A glutamate juts from a helix of the target, a UspA domain-containing protein, amid a largely acidic patch broken up by arginines and leucines. Facing it is the binder, a nanobody.

Target sequence: MAQRYRGMVRILLALDDELAQARAQTNAIADIVAVTDTAEVHVLHVFGDNPEGASVHQIEAVREASDRLTELGVEVNLLEGSGNPGDGILRYAEEYDVDQICVGGRKRSPTGKALFGSVTQDVILGTHRPVLVCGSAADGG

Starting nanobody: QVQLQESGGGLVQAGGSLRLSCAASGSVTSRNAMGWYRQAPGKQREFVAISGRRSVTYAGSVKGRFTISRDNAKNTVYLQMNSLEPEDTAVYYCNVPKGINDYWGQGTQVTVSA

Modelled complex:
């Protein structure tokens, strides 16, 4: 009798260096992976001008997300890019053949309407993969 | 080992077209992504296009003008570049991302004159 194939969900988690936003995105991913058999998360940060000596490991938001997901039993890979963040996200999504992309960039205008940042819009328009767009809540309460 | 050989670069006037090819040898299969980057003088290498297992993706600056395609039987990726502009002038590199080692070609020069 053949063994059942175990599915793996692959997620590209794109983080900037804003800790509150990264936590919101990490919470959403944690909820998804809690209900899957196995998960692989690629945590990506794209540096703007590719600063000399910069490393994705130096970003607190990335370290915190990585640590938390690893404690949940998720395979975590750290990725870095430089230049246009939307291009980097889309390129890595193809490279790793991910099932889903998680981005932030939703914010509210002074009138309370939700806005998408330009990176988030570029990603949504540039891929056929599901995109999870996470807002940053002002508080948990 | 993987070896990548680009061809098809050259000089073209603005508005013109070029088609780049990159033949891969060695351990590249249809499961490997293949793509294109470019580097203009004094600038960082930037993403252009990638052909993944099931789909293709483009940098925003070339979308609608460039088309990537792939012939898996020949292990060859192509970049059709239309409506070329002087800003497209660069050395174009073929890339195969592969685990911890990316493979790069030697590059082919594309020059777009006004």
């Amino acid at each position: 009798m053949a063994q059942r194939y175990r599915g793996m969900v692959r997620i590209l988690l794109a983080l900037d260096d804003e800790l509150a936003q990264a936590r919101a995105q990490t919470n959403a991913i944690a909820d998804i992976v809690a209900v899957t058999d196995t998960a692989e998360v690629h945590v990506l940060h794209v540096f703007g001008d590719n600063p000399e000596g910069a490393s994705v490991h130096q970003i607190e938001a990335v370290r915190e997300a990585s640590d938390r997901l690893t404690e949940l039993g998720v395979e975590v890979n750290l990725l870095e890019g430089s230049g246009n963040p939307g291009d980097g996200i889309l390129r890595y999504a193809e490279e790793y053949d991910v099932d889903q992309i998680c981005v932030g960039g939703r914010k509210r205008s002074p009138t309370g309407k939700a806005l998408f940042g330009s990176v988030t819009q570029d990603v949504i328009l540039g891929t056929h993969r599901p995109v999870l767009v996470c807002g940053s809540a002002a508080d948990g309460g | 080992q993987v070896q990548l050989q680009e061809s098809g670069g050259g000089l073209v006037q603005a508005g013109g077209s070029l088609r780049l090819s990159c033949a891969a040898s060695g351990s590249v299969t249809s499961r490997n992504a293949m793509g294109w980057y470019r580097q203009a003088p004094g600038k960082q290498r930037e993403f252009v296009a990638i052909s993944g297992r099931r789909s293709v993706t483009y940098a925003g600056s070339v979308k609608g003008r460039f088309t990537i395609s792939r012939d898996n039987a020949k292990n060859t990726v192509y970049l059709q570049m239309n409506s070329l502009e002087p800003e497209d002038t660069a050395v174009y590199y073929c890339n195969v991302p592969k685990g911890i080692n990316d493979y790069w070609g030697q590059g082919t020069q594309v020059t777009v004159s006004a």

All structures and outcomes here are computed predictions, not measurements. Numbering runs sequentially along each chain, without an antibody scheme.

That glutamate is E94. At the start, the binder's CDR2 loop meets it through I50, S55 and T57, while binder R53 and R54 form salt bridges with target D97. Framework residues and the CDR3 loop add contacts around target D87, R91 and E95. Each round edits the best design so far, the current lead.

## Round 1: P97

Is there any binding benefit from P to L at position 97, where the binder's proline rests against target E95? None: it is a predicted liability, and the starting design stays. The variant cannot be placed on the target with confidence. Proline restricts the backbone, so it may help hold CDR3 in shape.

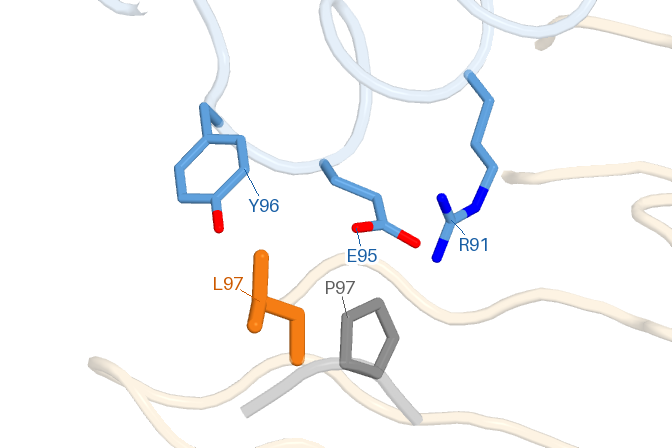
P to L at position 97, with the old side chain gray, the new one orange, and target R91, E95 and Y96 blue. Here and below, any dashes link polar atoms that lie close in one sampled model; the description keeps to bonds found in a majority of the models.

## Round 2: R53, S55 and P97

Binder R53 pairs with target D97, S55 hydrogen-bonds to target E94, and P97 touches target E95. Do R to I at position 53, S to G at position 55 and P to G at position 97 do anything to binding? Yes, they weaken it in the prediction and are dropped. No reliable binding arrangement emerges. Lost polar contacts and floppier loops could both contribute.

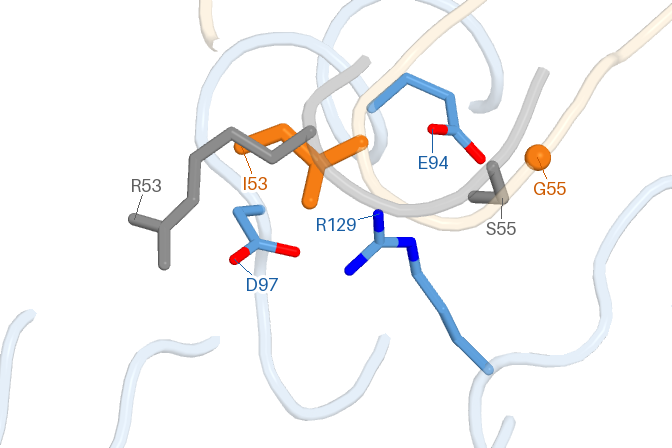
R to I at position 53 and S to G at position 55, near target E94, D97 and R129.

## Round 3: I100

What would you expect from I to G at position 100, a CDR3 residue with no consistent target contact? Expect stronger binding, probably. This variant becomes the current lead.

The glycine makes no lasting contact either, so direct interactions don't explain the gain; perhaps it lets the loop settle differently. In this design, binder R54 also reaches target D99 and the backbone of V98, while binder R53 simply leans on target D97.

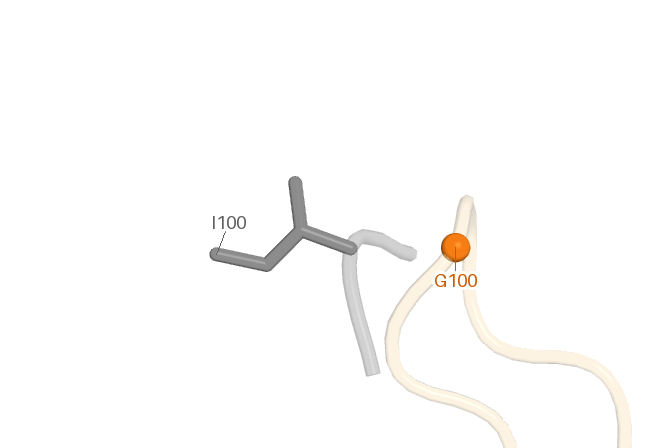
I to G at position 100, with no target residue near enough to draw.

## Round 4: R54

Binder R54 forms salt bridges with target D97 and D99 and a hydrogen bond to the V98 backbone, but lies near the target's similarly charged R129. Should R to I at position 54 be avoided? Yes, predicted binding drops, so arginine stays.

Isoleucine settles against target R129 without those polar bonds, and binder T57 loses its packing against target E94. The arginine's attractions apparently outweigh any repulsion.

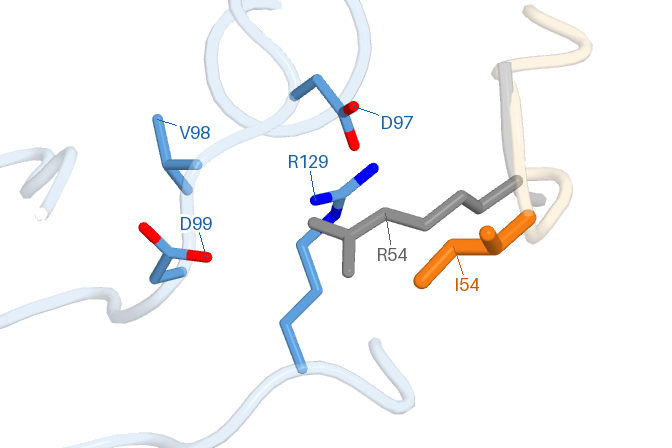
R to I at position 54, with target D97, V98, D99 and R129.

## Round 5: R54, A59 and P97

Binder R54 holds the target's aspartates, A59 grazes target D87, and P97 meets target E95. Is anything gained from R to K at position 54, A to N at position 59 and P to R at position 97? No, the set is a large predicted liability and is discarded. The model finds no convincing fit. Lysine keeps the charge but may miss arginine's spread of hydrogen bonds, though either other edit could be responsible.

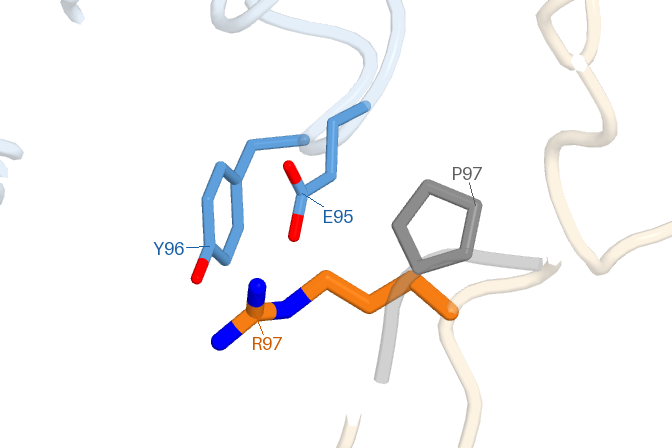
P to R at position 97, overlaid on the earlier design's pose beside target E95 and Y96.

## Round 6: V56

Does R in place of V at position 56, which only brushes target E94, do anything to binding at all? Not really: it is predicted to be neutral, and the current lead stands. Arginine also just skims E94. A positive charge near an acid does not guarantee a salt bridge.

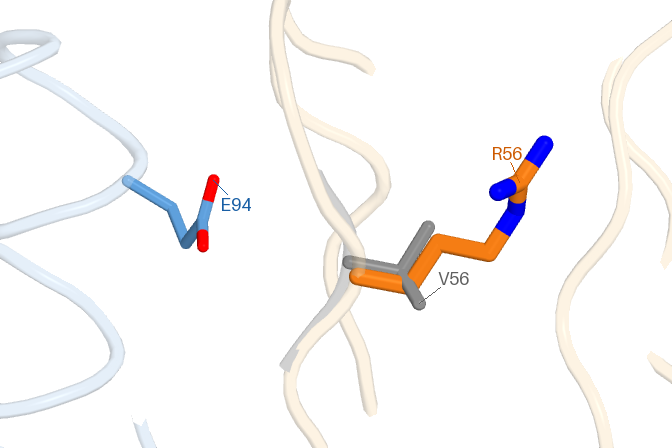
V to R at position 56, beside target E94.

## Round 7: I50

Binder I50 lies against target R91, E94 and E95. What would you expect from I to D at position 50? Expect much weaker binding; isoleucine is kept. The variant has no dependable placement. Isoleucine probably covers the carbon stems of these charged side chains, whereas aspartate brings a negative charge close to the glutamates.

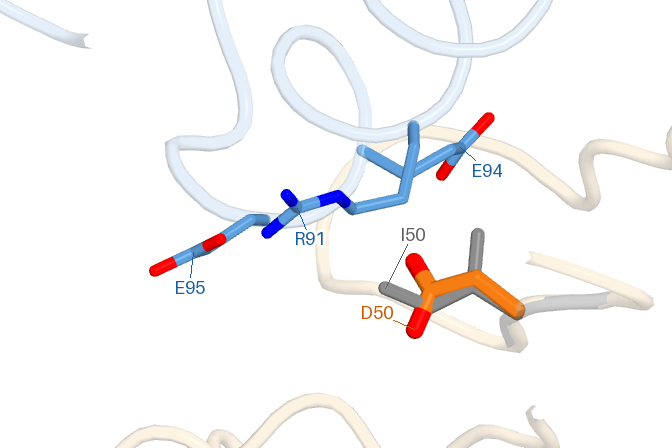
I to D at position 50, overlaid on the earlier design's pose with target R91, E94 and E95.

## Round 8: R53, S55 and Y58

Binder R53 rests on target D97, S55 bonds to target E94, and Y58 lightly touches target D87 and L90. Should the combination of R to S at position 53, S to I at position 55 and Y to F at position 58 be avoided? Yes, modelled binding falls sharply, and the set is dropped. How this variant would sit is unclear. Losing the hydroxyl at position 55 is one plausible cause, but it isn't tested alone.

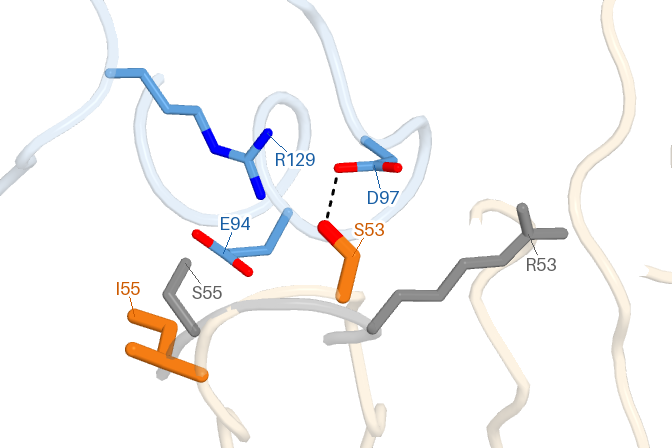
R to S at position 53 and S to I at position 55, with target E94, D97 and R129.

## Round 9: R53

Any binding benefit from R to K at position 53, which lies against target D97? No benefit and no harm are predicted, so the current lead keeps arginine. Lysine rests on D97 too, suggesting that either long, positive side chain can serve here.

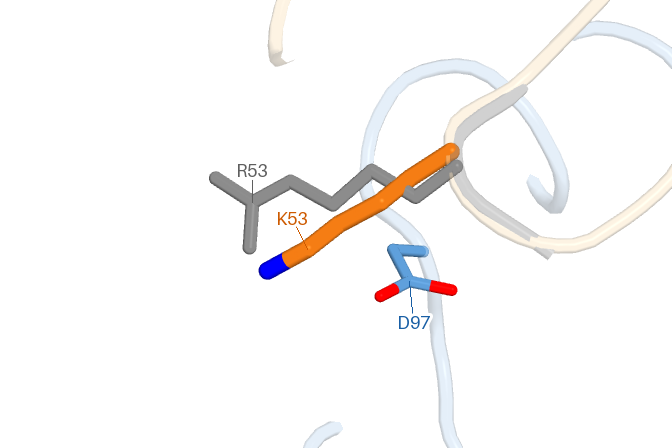
R to K at position 53, beside target D97.

## Round 10: R54

Does R to N at position 54, the binder's link to target D97, V98 and D99, affect binding at all? Yes, it greatly weakens predicted binding and is not kept. No trustworthy complex emerges. Asparagine can form hydrogen bonds, but it is uncharged and probably too short to span this target loop.

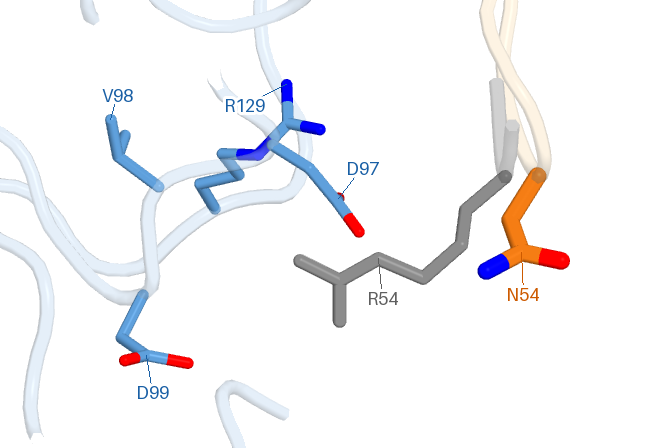
R to N at position 54, with target D97, V98, D99 and R129.

## Round 11: R54, S55 and T57

Binder R54 pairs with the target's aspartates, while S55 and T57 hydrogen-bond to target E94, and T57 also touches target L90. What would you expect from R to S at position 54, S to H at position 55 and T to D at position 57? Expect far weaker binding, leaving the current lead in place. The binder's position becomes uncertain. Removing a positive charge and adding a negative one likely suits this acidic surface poorly, though no single edit can be blamed.

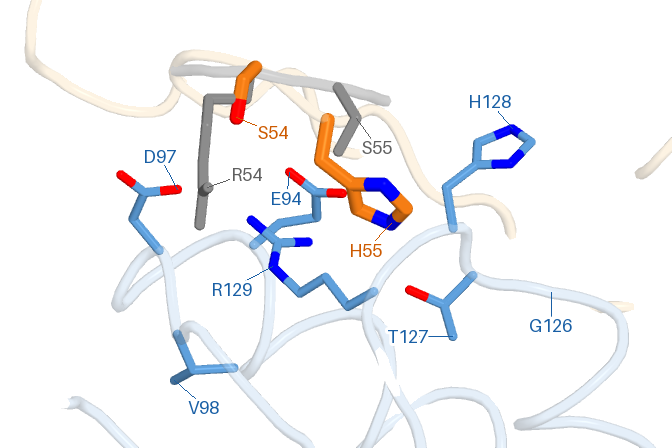
R to S at position 54 and S to H at position 55, overlaid on the earlier design's pose near target E94, D97, V98 and R129.

## Round 12: G52, Y58 and D102

Binder G52 skims target E94, Y58 grazes target D87 and L90, and D102 sits near the target's similarly negative E95. Should a design avoid combining G to S at position 52, Y to K at position 58 and D to P at position 102? Yes, computed binding drops steeply, and none is carried forward. There is no clear bound arrangement, and the light original contacts don't explain why. Replacing glycine or introducing proline might distort the loops.

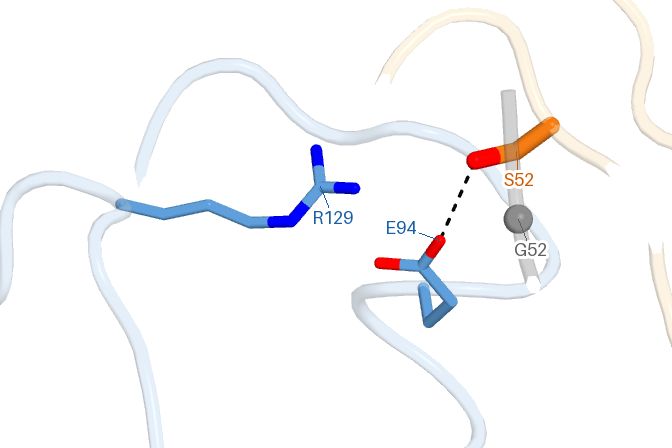
G to S at position 52, with target E94 and R129.

## Round 13: V56, T57 and G99

Binder V56 brushes target E94, T57 touches target L90 and bonds to E94, and G99 grazes target E95 and Y96. Any binding benefit from V to R at position 56, T to S at position 57 and G to D at position 99? Yes, a large predicted benefit. All three join G100 in the current lead.

Binder R56 still only skims target E94, S57 keeps threonine's packing and hydrogen bond, and the binder's new D99 has no consistent partner. These contacts don't explain the gain. Elsewhere in this design, binder S55 also bonds to target R129 and binder D102 pairs with target R91, so the loops may sit more favorably. The edit at position 56 is neutral alone, which points to the other edits or to the combination.

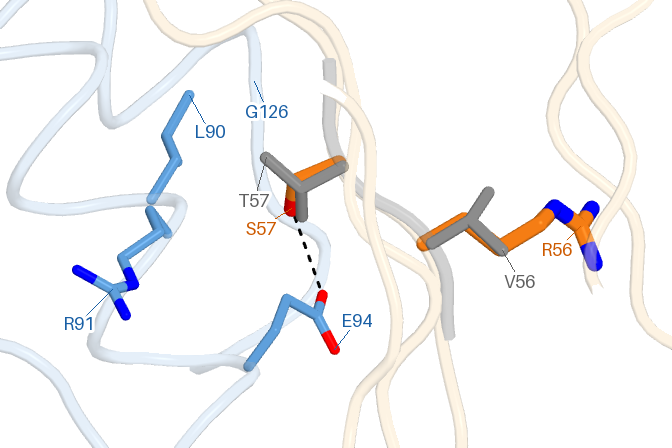
T to S at position 57 and V to R at position 56, with target L90, R91, E94 and G126.

## Round 14: R54

Binder R54 still engages target D97, V98 and D99. Does R to Y at position 54 do anything to binding? Yes, it weakens it severely in the model, so arginine remains. Tyrosine hardly reaches target D97, and the salt bridge from binder D102 to target R91 disappears too. Bulk and a hydroxyl appear to be poor substitutes for arginine's charged tip.

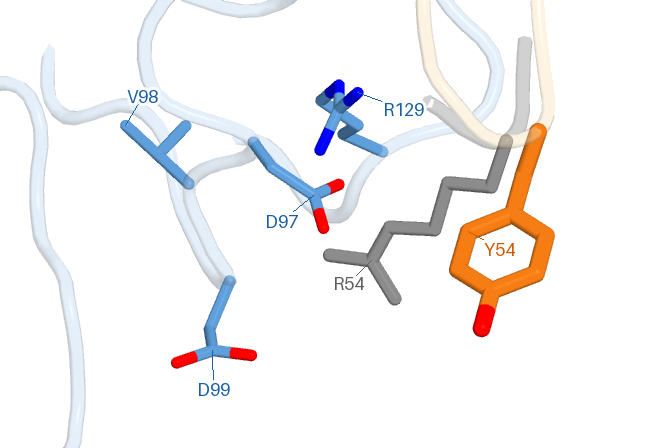
R to Y at position 54, with target D97, V98, D99 and R129.

## Round 15: I50, R53 and S55

Binder I50 covers target R91 and E94, R53 leans on target D97, and S55 bonds to target E94 and R129. What would you expect from I to L at position 50, R to S at position 53 and S to N at position 55? Expect much weaker binding; the current lead is unchanged. The prediction settles on no firm placement. Even chemically mild edits may upset a close fit, and shortening position 53 could also contribute.

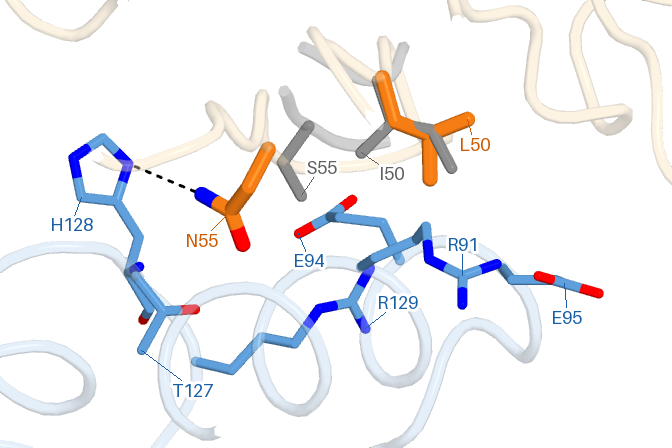
I to L at position 50 and S to N at position 55, near target R91, E94, E95 and R129.

## Round 16: S57

Binder S57 nestles against target L90 and E94, hydrogen-bonding to the latter. Should S to M at position 57 be avoided? Yes, predicted binding falls a long way, and serine stays. The variant cannot be positioned reliably. Methionine lacks the hydroxyl that serine and threonine share, and may be too large for the space.

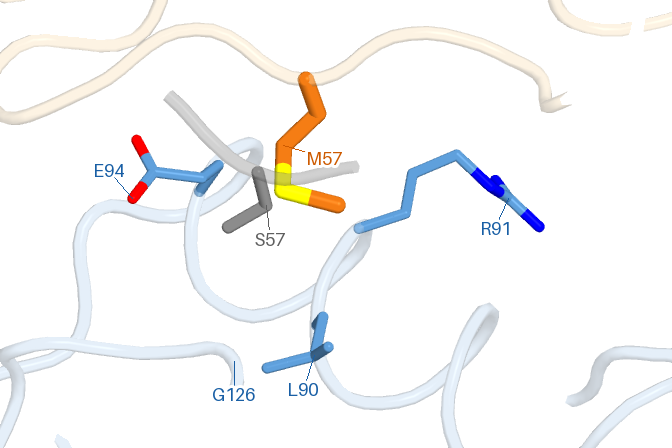
S to M at position 57, with target L90, R91, E94 and G126.

## Round 17: R56

Is there any benefit from R to T at position 56, which makes only glancing contact with target E94? Neither benefit nor harm is predicted, and arginine is retained. Threonine touches E94 just as lightly, consistent with a position at the margin of the interface.

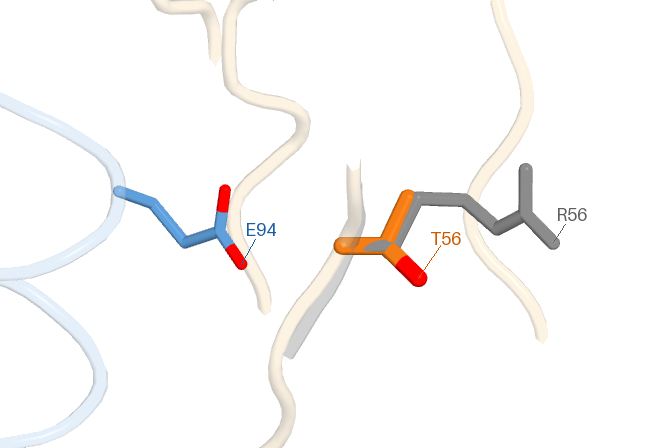
R to T at position 56, beside target E94.

## The resulting design

The best design overall comes from round 13: QVQLQESGGGLVQAGGSLRLSCAASGSVTSRNAMGWYRQAPGKQREFVAISGRRSRSYAGSVKGRFTISRDNAKNTVYLQMNSLEPEDTAVYYCNVPKDGNDYWGQGTQVTVSA

It carries V to R at position 56, T to S at position 57, G to D at position 99 and I to G at position 100. Its predicted binding is far better than the starting design's, with moderate confidence in the modelled interface.

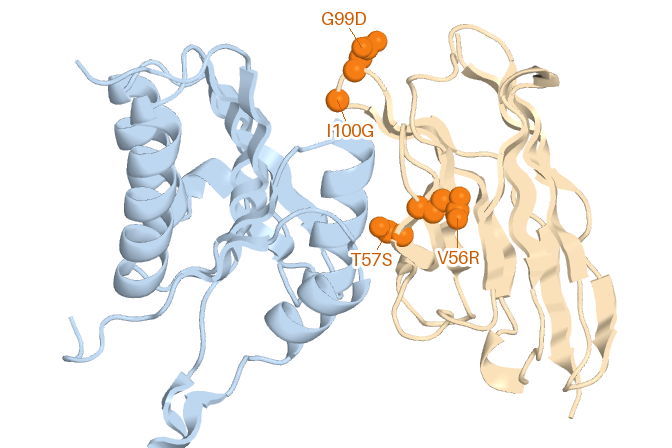
The whole final complex, with the target pale blue, the binder pale orange, and side chains that differ from the start as orange spheres.

## What this target wants

The predictions favor a binder whose CDR2 matches the target's acids with positive charge and small hydrogen-bond donors. The clearest preference is arginine at position 54, reaching target D97, D99 and the V98 backbone. Position 57 favors a small hydroxyl side chain beside target L90 and E94, isoleucine at position 50 suits target R91 and E94, and position 53 accepts arginine or lysine. Serine at position 55 bonds to target E94 and R129, though it is never edited alone.

In CDR3, the predictions favor proline at position 97 against target E95 and glycine over isoleucine at position 100. Binder D102 pairs with target R91, F47 rests on target D87 and R91, and K63 bonds to the target's L125 backbone, but their individual worth is untested. Position 56 tolerates valine, arginine or threonine.

The edits to avoid, by these predictions, are those that remove arginine from position 54, put an acid at position 50, trade the hydroxyl at position 57 for bulk, or replace the proline at position 97.